Side-chain swaps in a minibinder against a Bet v I/major latex protein

The target was a Bet v I/major latex protein domain-containing protein from asterids, possibly just one domain of it. The site ran along its C-terminal helix and took in a neighbouring helix and the adjoining loops.

Target sequence: MGAITVTEEFTSPISALRLFKALILDADNLIPKIAPQAIKNVEKIEGDGGPGTIKQMNFAEGSEFKYVKHRIDALDKENMSYSYTLIEGDALMNILESISYEIKIESTPEGGTKGKNTSTYNTKPGVEIKEEDIKAGKEKAAGVFKAVEAYLLANPDAYVN

Starting minibinder, 72 residues: MKEEFLKALEEAEKMSAEEAFIYLSKVFLDYYLKAKGEGRKKVYEAFKEAMKEVPPGEYEAGLDSLLEFYYN

The two are predicted to dock like this:
Amino acid sequence: MGAITVTEEFTSPISALRLFKALILDADNLIPKIAPQAIKNVEKIEGDGGPGTIKQMNFAEGSEFKYVKHRIDALDKENMSYSYTLIEGDALMNILESISYEIKIESTPEGGTKGKNTSTYNTKPGVEIKEEDIKAGKEKAAGVFKAVEAYLLANPDAYVN
Amino acid sequence: MKEEFLKALEEAEKMSAEEAFIYLSKVFLDYYLKAKGEGRKKVYEAFKEAMKEVPPGEYEAGLDSLLEFYYN
Repeated sequence: MGAITVTEEFTSPISALRLFKALILDADNLIPKIAPQAIKNVEKIEGDGGPGTIKQMNFAEGSEFKYVKHRIDALDKENMSYSYTLIEGDALMNILESISYEIKIESTPEGGTKGKNTSTYNTKPGVEIKEEDIKAGKEKAAGVFKAVEAYLLANPDAYVN
Repeated sequence: MKEEFLKALEEAEKMSAEEAFIYLSKVFLDYYLKAKGEGRKKVYEAFKEAMKEVPPGEYEAGLDSLLEFYYN
């Protein structure tokens, strides 16, 4: 059946620069530190951190899934956009070939952030995906985002340079 | 449960703001995620009540944001 695309908009009181650094550029170090109950660690399997890099995110003990691998597709620091694709792992549920993500953020006049997260679910041939099939993953992503945001609120000097 | 949260908040006063946030958020989530239904409301309320009884820390805005996300 091809692909299903979902776009979600979000805002944050955190400046776009701080959010981009924490959530995108340094996420591999930050997220396991602030959400160890969800993410154990992130390993770089291949690449130098730019497009083509393969990373493995290992989930915390007791999680439903053990890991996912994603490939960095694009990273644009100047325009604060980032794209990556989940290419392997139980999160694909044997019904998805991949999930691609694109996030773009920008500053608001108030000094915060507004952004869009676009997700594309590439299904295997003949497979139909339903909204409930992706809900758990969306909720987990929202939880990670909120943990990063909360950390930045709690630590106003983090990621300021 | 409120008593445990108070002890955690008092222990967090000995920590840096970063350490305190990480510690307190884990304490809250350990209770919250284990609870079900009305139990989650009780965990949230107990933690908020405990926070009122100690001086606000540097981490408070972030901790409040996290609590509100999970409860609301």

All structures and changes in binding here were predicted, not measured. Every swap was made in the binder and judged against the parent sequence, meaning the best design up to that step.

Step 1 was Gly62Tyr, which left predicted affinity much lower. Gly62, in binder helix 4, had only grazed target Ala150, Leu153 and Ala154, and with tyrosine the complex could not be modelled reliably. Glycine has no side chain, so there was probably too little room for a ring. The swap was dropped.

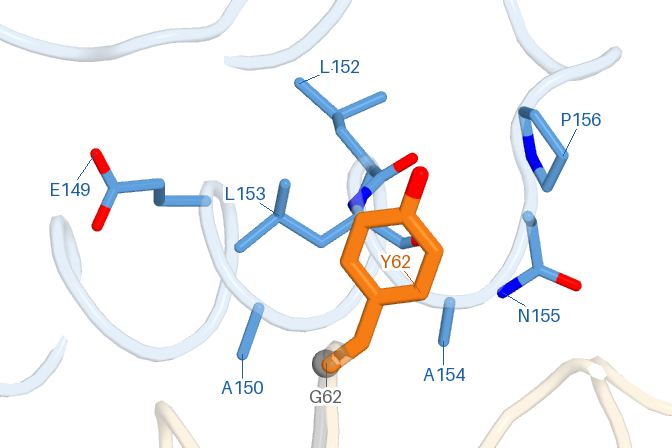
Gly62Tyr overlaid on the parent's pose near target Ala150, Leu153 and Ala154, with the old residue gray, the new orange and target residues blue. These views use one predicted model apiece and draw its polar contacts as dashes; the text counts only contacts that most of the models share.

The takeaway for step 2, Ala17Asn, was that computed binding improved greatly. Ala17, in binder helix 2, had merely brushed target Ala154 and Asn155. Asparagine hydrogen-bonded to the Ala154 backbone and to Asn155. Backbone groups at the end of a helix often have hydrogen-bonding capacity to spare, which may be why a small amide suited this spot. Asn17 joined the parent sequence.

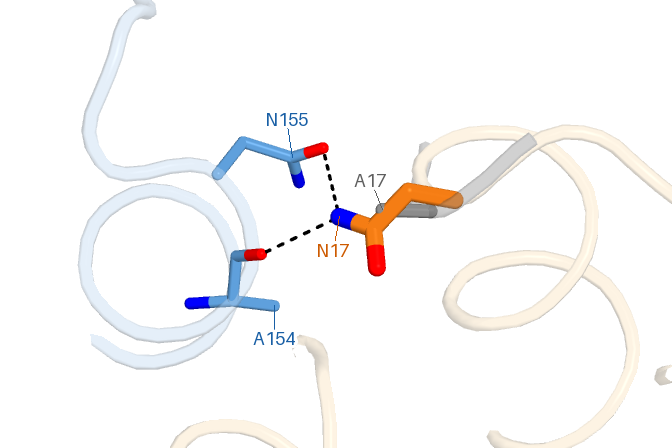
Ala17Asn beside target Ala154 and Asn155.

In step 3, the Ile22Leu + Glu58Gln variant was modelled as a stronger binder. In helix 2, Leu22 kept isoleucine's contacts with target Lys33 and Ile34 and also reached Tyr151, perhaps because leucine branches farther from the backbone. Loop residue 58 lost its charge but still rested against target Pro156. Neither swap was tested alone, so the credit could not be divided. Both were kept.

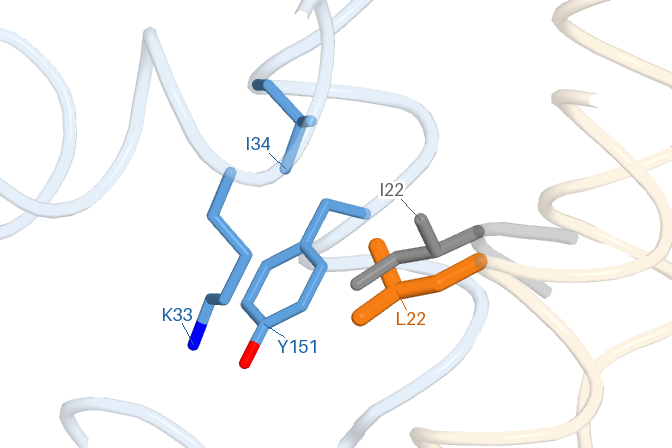
Ile22Leu with target Lys33, Ile34 and Tyr151.

It would seem that Phe21Tyr, step 4, raised predicted affinity. Both rings lay against target Ala150, Tyr151 and Ala154 from helix 2, where the small alanines offered a shallow surface suited to a flat side chain. The contacts did not reveal what the hydroxyl added. Tyr21 was carried forward.

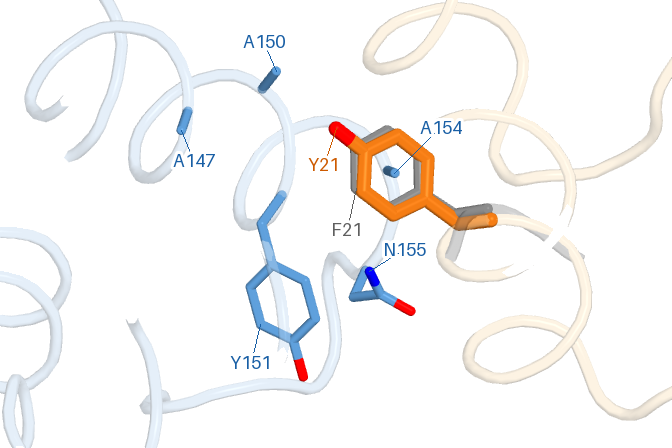
Phe21Tyr among target Ala147, Ala150, Tyr151, Ala154 and Asn155.

Step 5 repeated Gly62Tyr on the updated parent, and computed binding deteriorated sharply. Glycine's light contact with target Ala150, Leu153 and Ala154 again gave way to an uncertain placement of the binder. The intervening swaps had apparently made no room here, and Gly62 stayed.

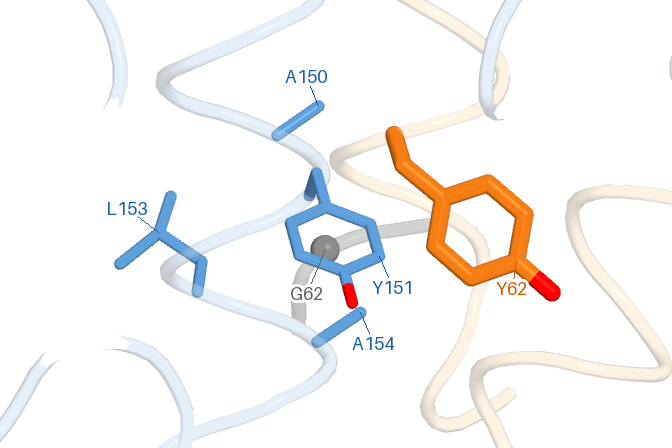
Gly62Tyr next to target Ala150, Tyr151, Leu153 and Ala154.

The Ser65Asp variant of step 6 was predicted to be a far weaker binder. Ser65, in helix 4, had hydrogen-bonded to target Lys146. Aspartate might have been expected to form a salt bridge, but it lost that bond and only skimmed target Ala150 and Leu153. A carboxylate beside those nonpolar groups, and close to target Glu149, was probably a poor trade. Serine was retained.

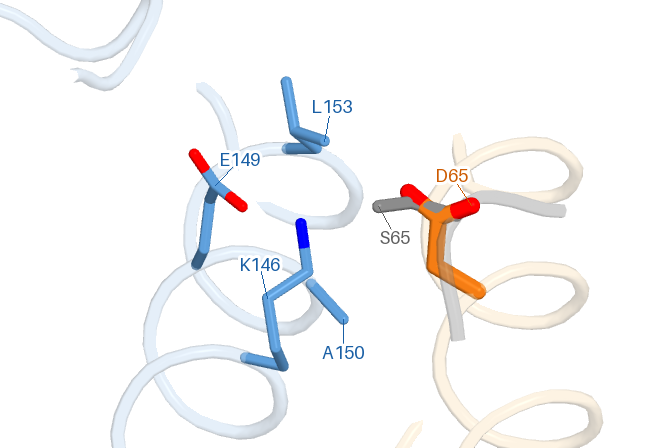
Ser65Asp with target Lys146, Glu149, Ala150 and Leu153.

In step 7, Glu18Asp left modelled affinity much lower. Glu18, in helix 2, formed a salt bridge with target Lys33, hydrogen-bonded to Tyr151 and nestled against both Tyr151 and Asn155. Aspartate kept the Lys33 and Tyr151 interactions but lost Asn155, and binder Leu66 came off target Ala150. Reach seemed to matter as well as charge, since a shorter acid may have had to shift the binder to meet the same partners. Glu18 remained.

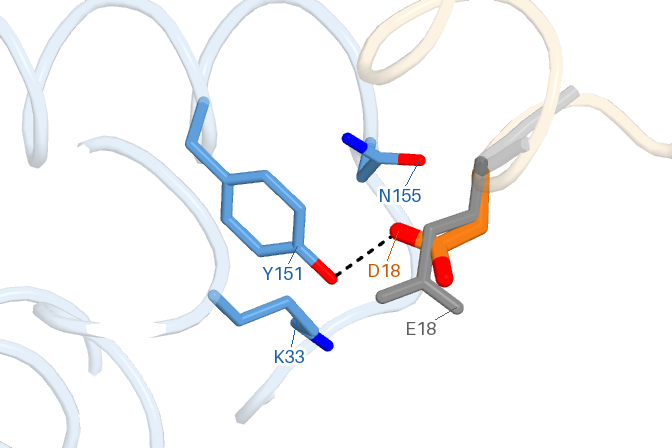
Glu18Asp with target Lys33, Tyr151 and Asn155.

For step 8, Glu18Ala + Tyr21Glu, the prediction was a steep fall in binding. Ala18 made no lasting contact with the target, Glu21 traded the ring's nonpolar patch for a glancing touch on target Lys146, and the binder sat in a different pose. Losing the salt bridge and the ring together plausibly unmoored helix 2. Both swaps were discarded.

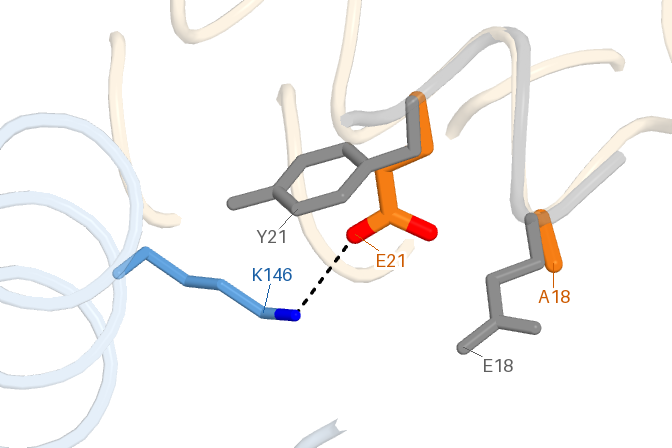
Glu18Ala + Tyr21Glu near target Lys146, with the old binder overlaid on the new pose.

Step 9, Gln58Ile + Phe69Trp, gave what was computed to be a much weaker binder. Ile58 left target Pro156 and only brushed Leu153 and Ala154. In helix 4, Trp69 covered target Ala142, Gly143 and Lys146, as phenylalanine had. Binder Leu33 and Tyr70 picked up target Gln37, and binder Ser65 picked up target Ala150, while binder Leu22 lost target Tyr151. The added contacts evidently did not compensate, though neither swap could be singled out. The parent stood.

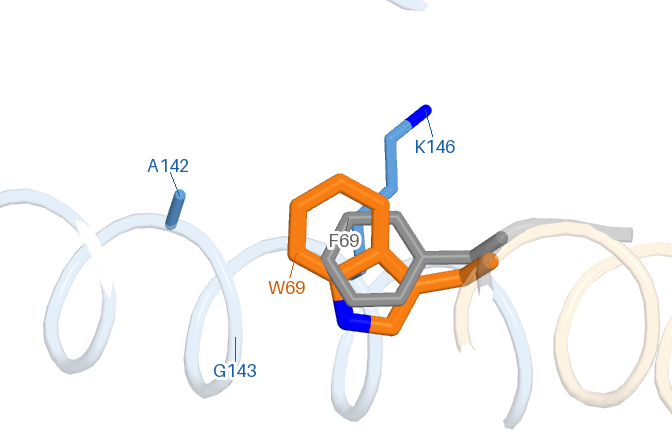
Phe69Trp over target Ala142, Gly143 and Lys146.

With Asn17Pro + Tyr21Phe in step 10, predicted affinity dropped a long way. Proline, which cannot donate a hydrogen bond, lost asparagine's bonds to target Ala154 and Asn155, while Phe21 kept the ring contacts. Binder Gln58 gained a hydrogen bond to the target's Ala154 backbone, but binder Tyr59 lost its contact with that residue. Each swap removed an earlier gain, so both probably contributed, and neither was kept.

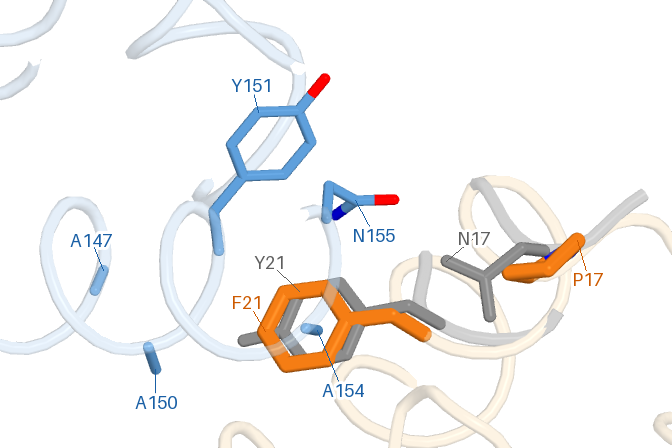
Asn17Pro + Tyr21Phe with target Ala147, Ala150, Tyr151, Ala154 and Asn155.

The takeaway for Leu66Met, step 11, was that modelled binding deteriorated. Leu66, in helix 4, had sat snugly against target Ala150. Methionine made only faint contact, although binder Ser65 now met that alanine. Leucine's compact, branched shape probably fitted better than a flexible chain, and it stayed.

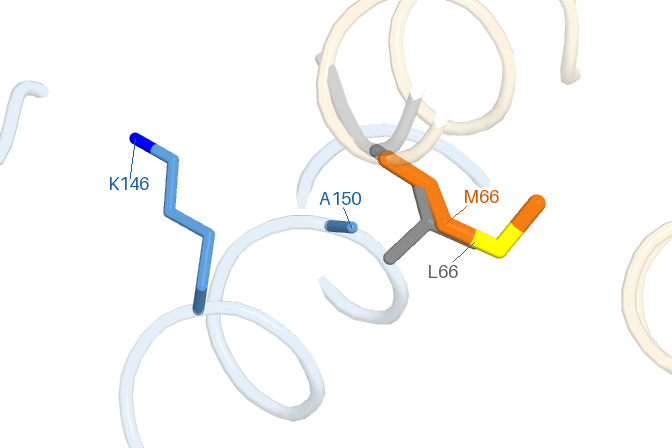
Leu66Met beside target Lys146 and Ala150.

In step 12, the Glu18Arg variant came out as a far weaker binder in the prediction. Glutamate's network with target Lys33, Tyr151 and Asn155 was replaced by no dependable arrangement at all. Arginine would have pointed a longer, positive side chain at the lysine, so repulsion and crowding were both likely. It was rejected.

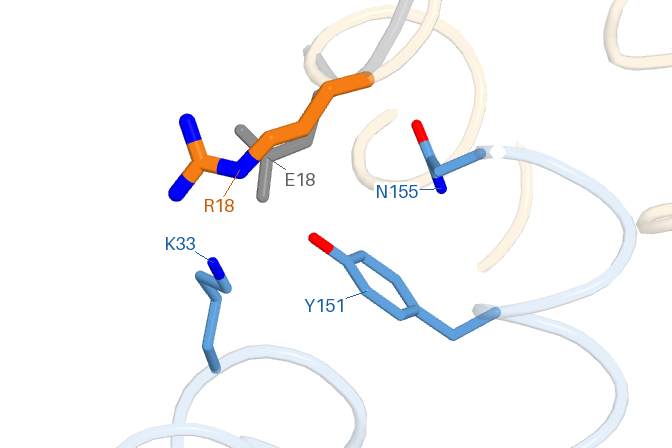
Glu18Arg overlaid on the parent's pose by target Lys33, Tyr151 and Asn155.

It would seem that Phe69Leu, step 13, lowered computed affinity greatly. Leucine met target Lys146 and Ala147 but left Ala142 and Gly143, where the absence of a glycine side chain probably let the ring lie flat against the helix. Binder Tyr21 and Leu66 lost target Ala150, and binder Leu22 lost target Tyr151. New contacts from binder Ser65 to target Ala150 and binder Tyr70 to target Gln37 did not offset this. Phe69 was retained.

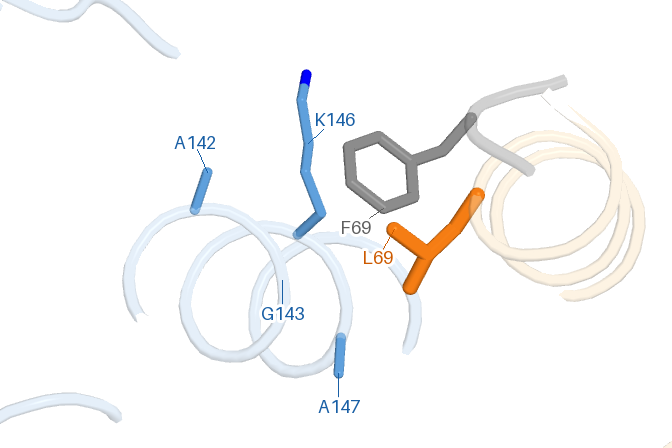
Phe69Leu with target Ala142, Gly143, Lys146 and Ala147.

For Tyr21Arg in step 14, predicted binding fell heavily. Tyrosine had covered target Ala150, Tyr151 and Ala154, whereas the arginine variant had no trustworthy pose. As with glutamate earlier, a charged group was presumably ill suited to this largely nonpolar patch. The parent was unchanged.

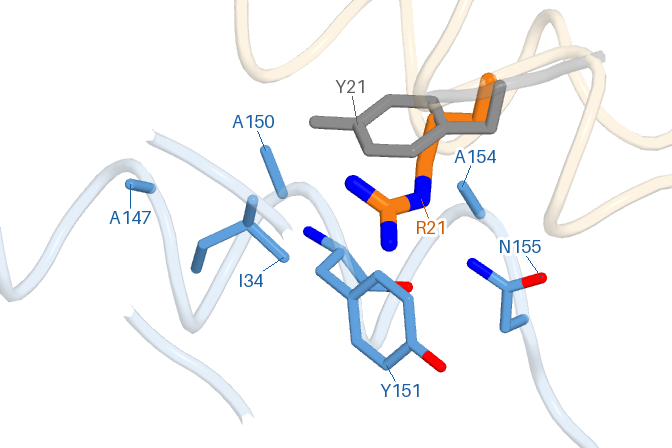
Tyr21Arg overlaid on the parent's pose near target Ile34, Ala150, Tyr151 and Ala154.

Step 15, Leu33Asn + Leu66Phe, produced a much weaker binder as modelled. Binder Leu33, in helix 2, had just grazed target Gln37, and asparagine made no consistent contact. Phe66 still pressed against target Ala150, but binder Leu22 lost target Tyr151. The larger ring may have shifted the fit, or asparagine may have unsettled its helix. The two could not be separated, and both were dropped.

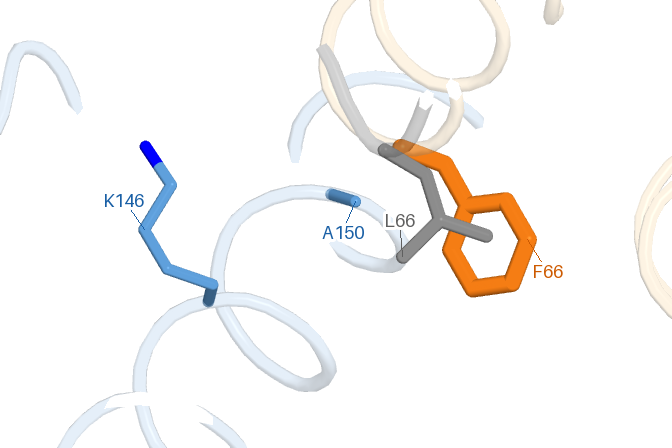
Leu66Phe next to target Lys146 and Ala150.

In step 16, Glu18Phe + Phe69Tyr left expected affinity far lower, and the binder could not be placed with confidence. Phe18 had no means of replacing glutamate's salt bridge to target Lys33 or its hydrogen bond to Tyr151. Tyr69 added a hydroxyl to the ring that had covered target Ala142, Gly143 and Lys146, but its own effect was not isolated. Neither was adopted.

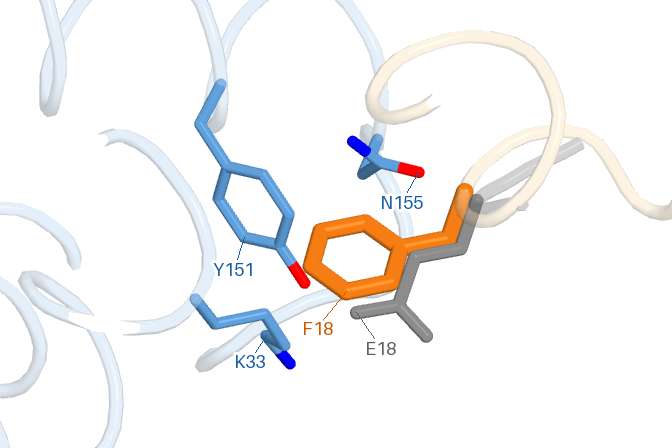
Glu18Phe overlaid on the parent's pose by target Lys33, Tyr151 and Asn155.

The takeaway for step 17, Phe69Gln, was that computed binding worsened. Glutamine kept only target Lys146, again pointing to the value of a ring over Ala142 and Gly143. Binder Leu22 lost target Tyr151, and Ser65 replaced Leu66 against target Ala150. The contacts did not clearly explain why this cost less than leucine had. Phenylalanine stayed.

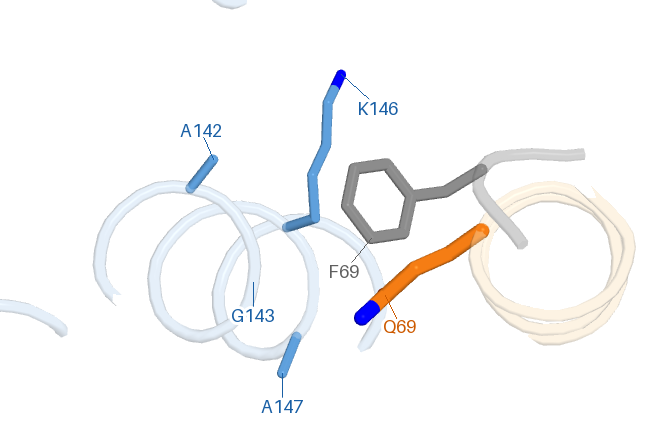
Phe69Gln with target Ala142, Gly143, Lys146 and Ala147.

The Tyr21Phe + Gly62Pro variant of step 18 was predicted to bind far more weakly, and no credible pose emerged. Phe21 had lain against target Ala150, Tyr151 and Ala154 in earlier designs, so proline was the likelier cause. It could have distorted helix 4 just where glycine approached the target helix. Both were set aside.

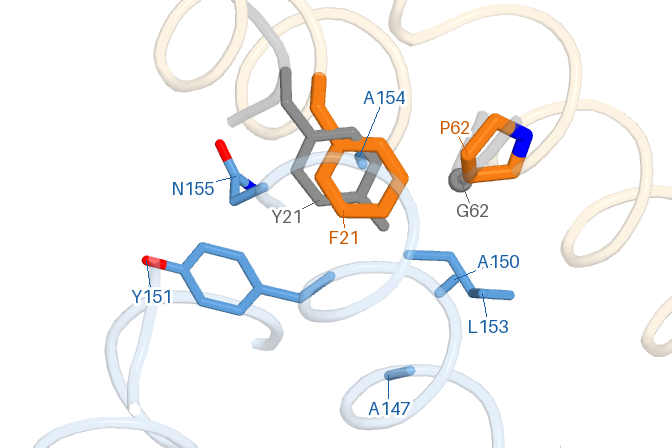
Tyr21Phe + Gly62Pro near target Ala150, Tyr151, Leu153 and Ala154.

In step 19, Glu18Asp + Lys26Phe left predicted affinity much lower, with the binder's position unresolved. Lys26, in helix 2, had leaned on target Pro36. Asp18 alone had been very costly but had still reached target Lys33 and Tyr151, so the bulky Phe26 may have added to the disruption. Neither swap was kept.

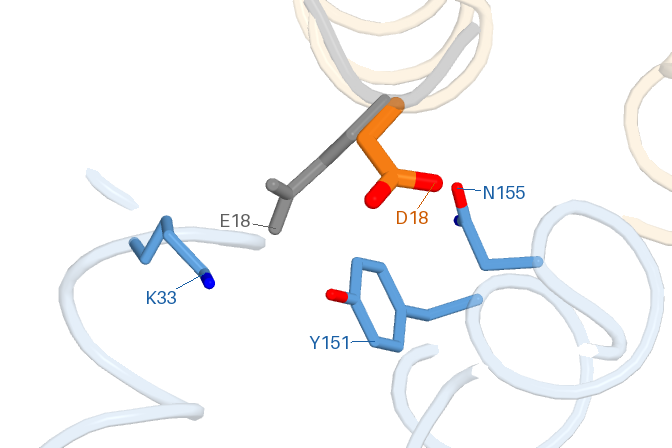
Glu18Asp overlaid on the parent's pose by target Lys33, Tyr151 and Asn155.

The best design overall was the one from step 4, carrying Ala17Asn + Phe21Tyr + Ile22Leu + Glu58Gln. It was predicted to bind far better than the start, with a confidently modelled interface.

Final sequence: MKEEFLKALEEAEKMSNEEAYLYLSKVFLDYYLKAKGEGRKKVYEAFKEAMKEVPPGQYEAGLDSLLEFYYN

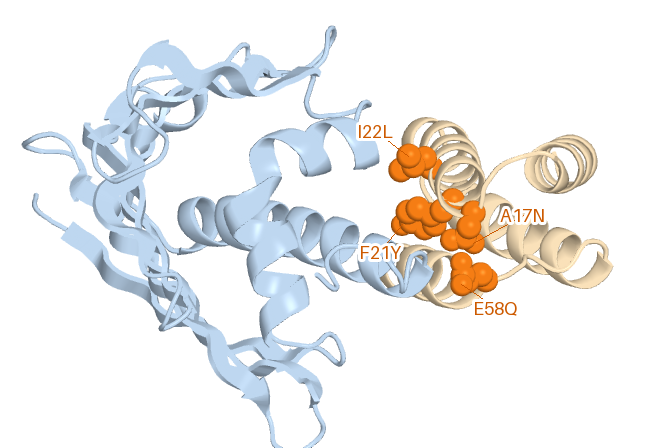
The final complex, with the target pale blue, the binder pale orange and side chains that differ from the start as orange spheres.

For this target, the predictions favored a nonpolar contact surface edged with well-placed polar groups. On binder helix 2, that meant asparagine at 17 to hydrogen-bond with target Ala154 and Asn155, and glutamate at 18 with the charge and reach for target Lys33, Tyr151 and Asn155. It also meant an aromatic ring at 21, preferably tyrosine, over target Ala150, Tyr151 and Ala154. Leu22, against target Lys33, Ile34 and Tyr151, and the loop's Gln58, against target Pro156, were supported as a pair. Binder Lys26 and Tyr59 added contacts with target Pro36 and Ala154, respectively.

On helix 4, the predictions favored glycine at 62, serine at 65 for target Lys146, leucine at 66 against target Ala150, and phenylalanine at 69 across target Ala142, Gly143 and Lys146. They argued against shortening Glu18 or removing its negative charge, putting a charge at 21, crowding 62, placing aspartate at 65, or giving up the ring at 69.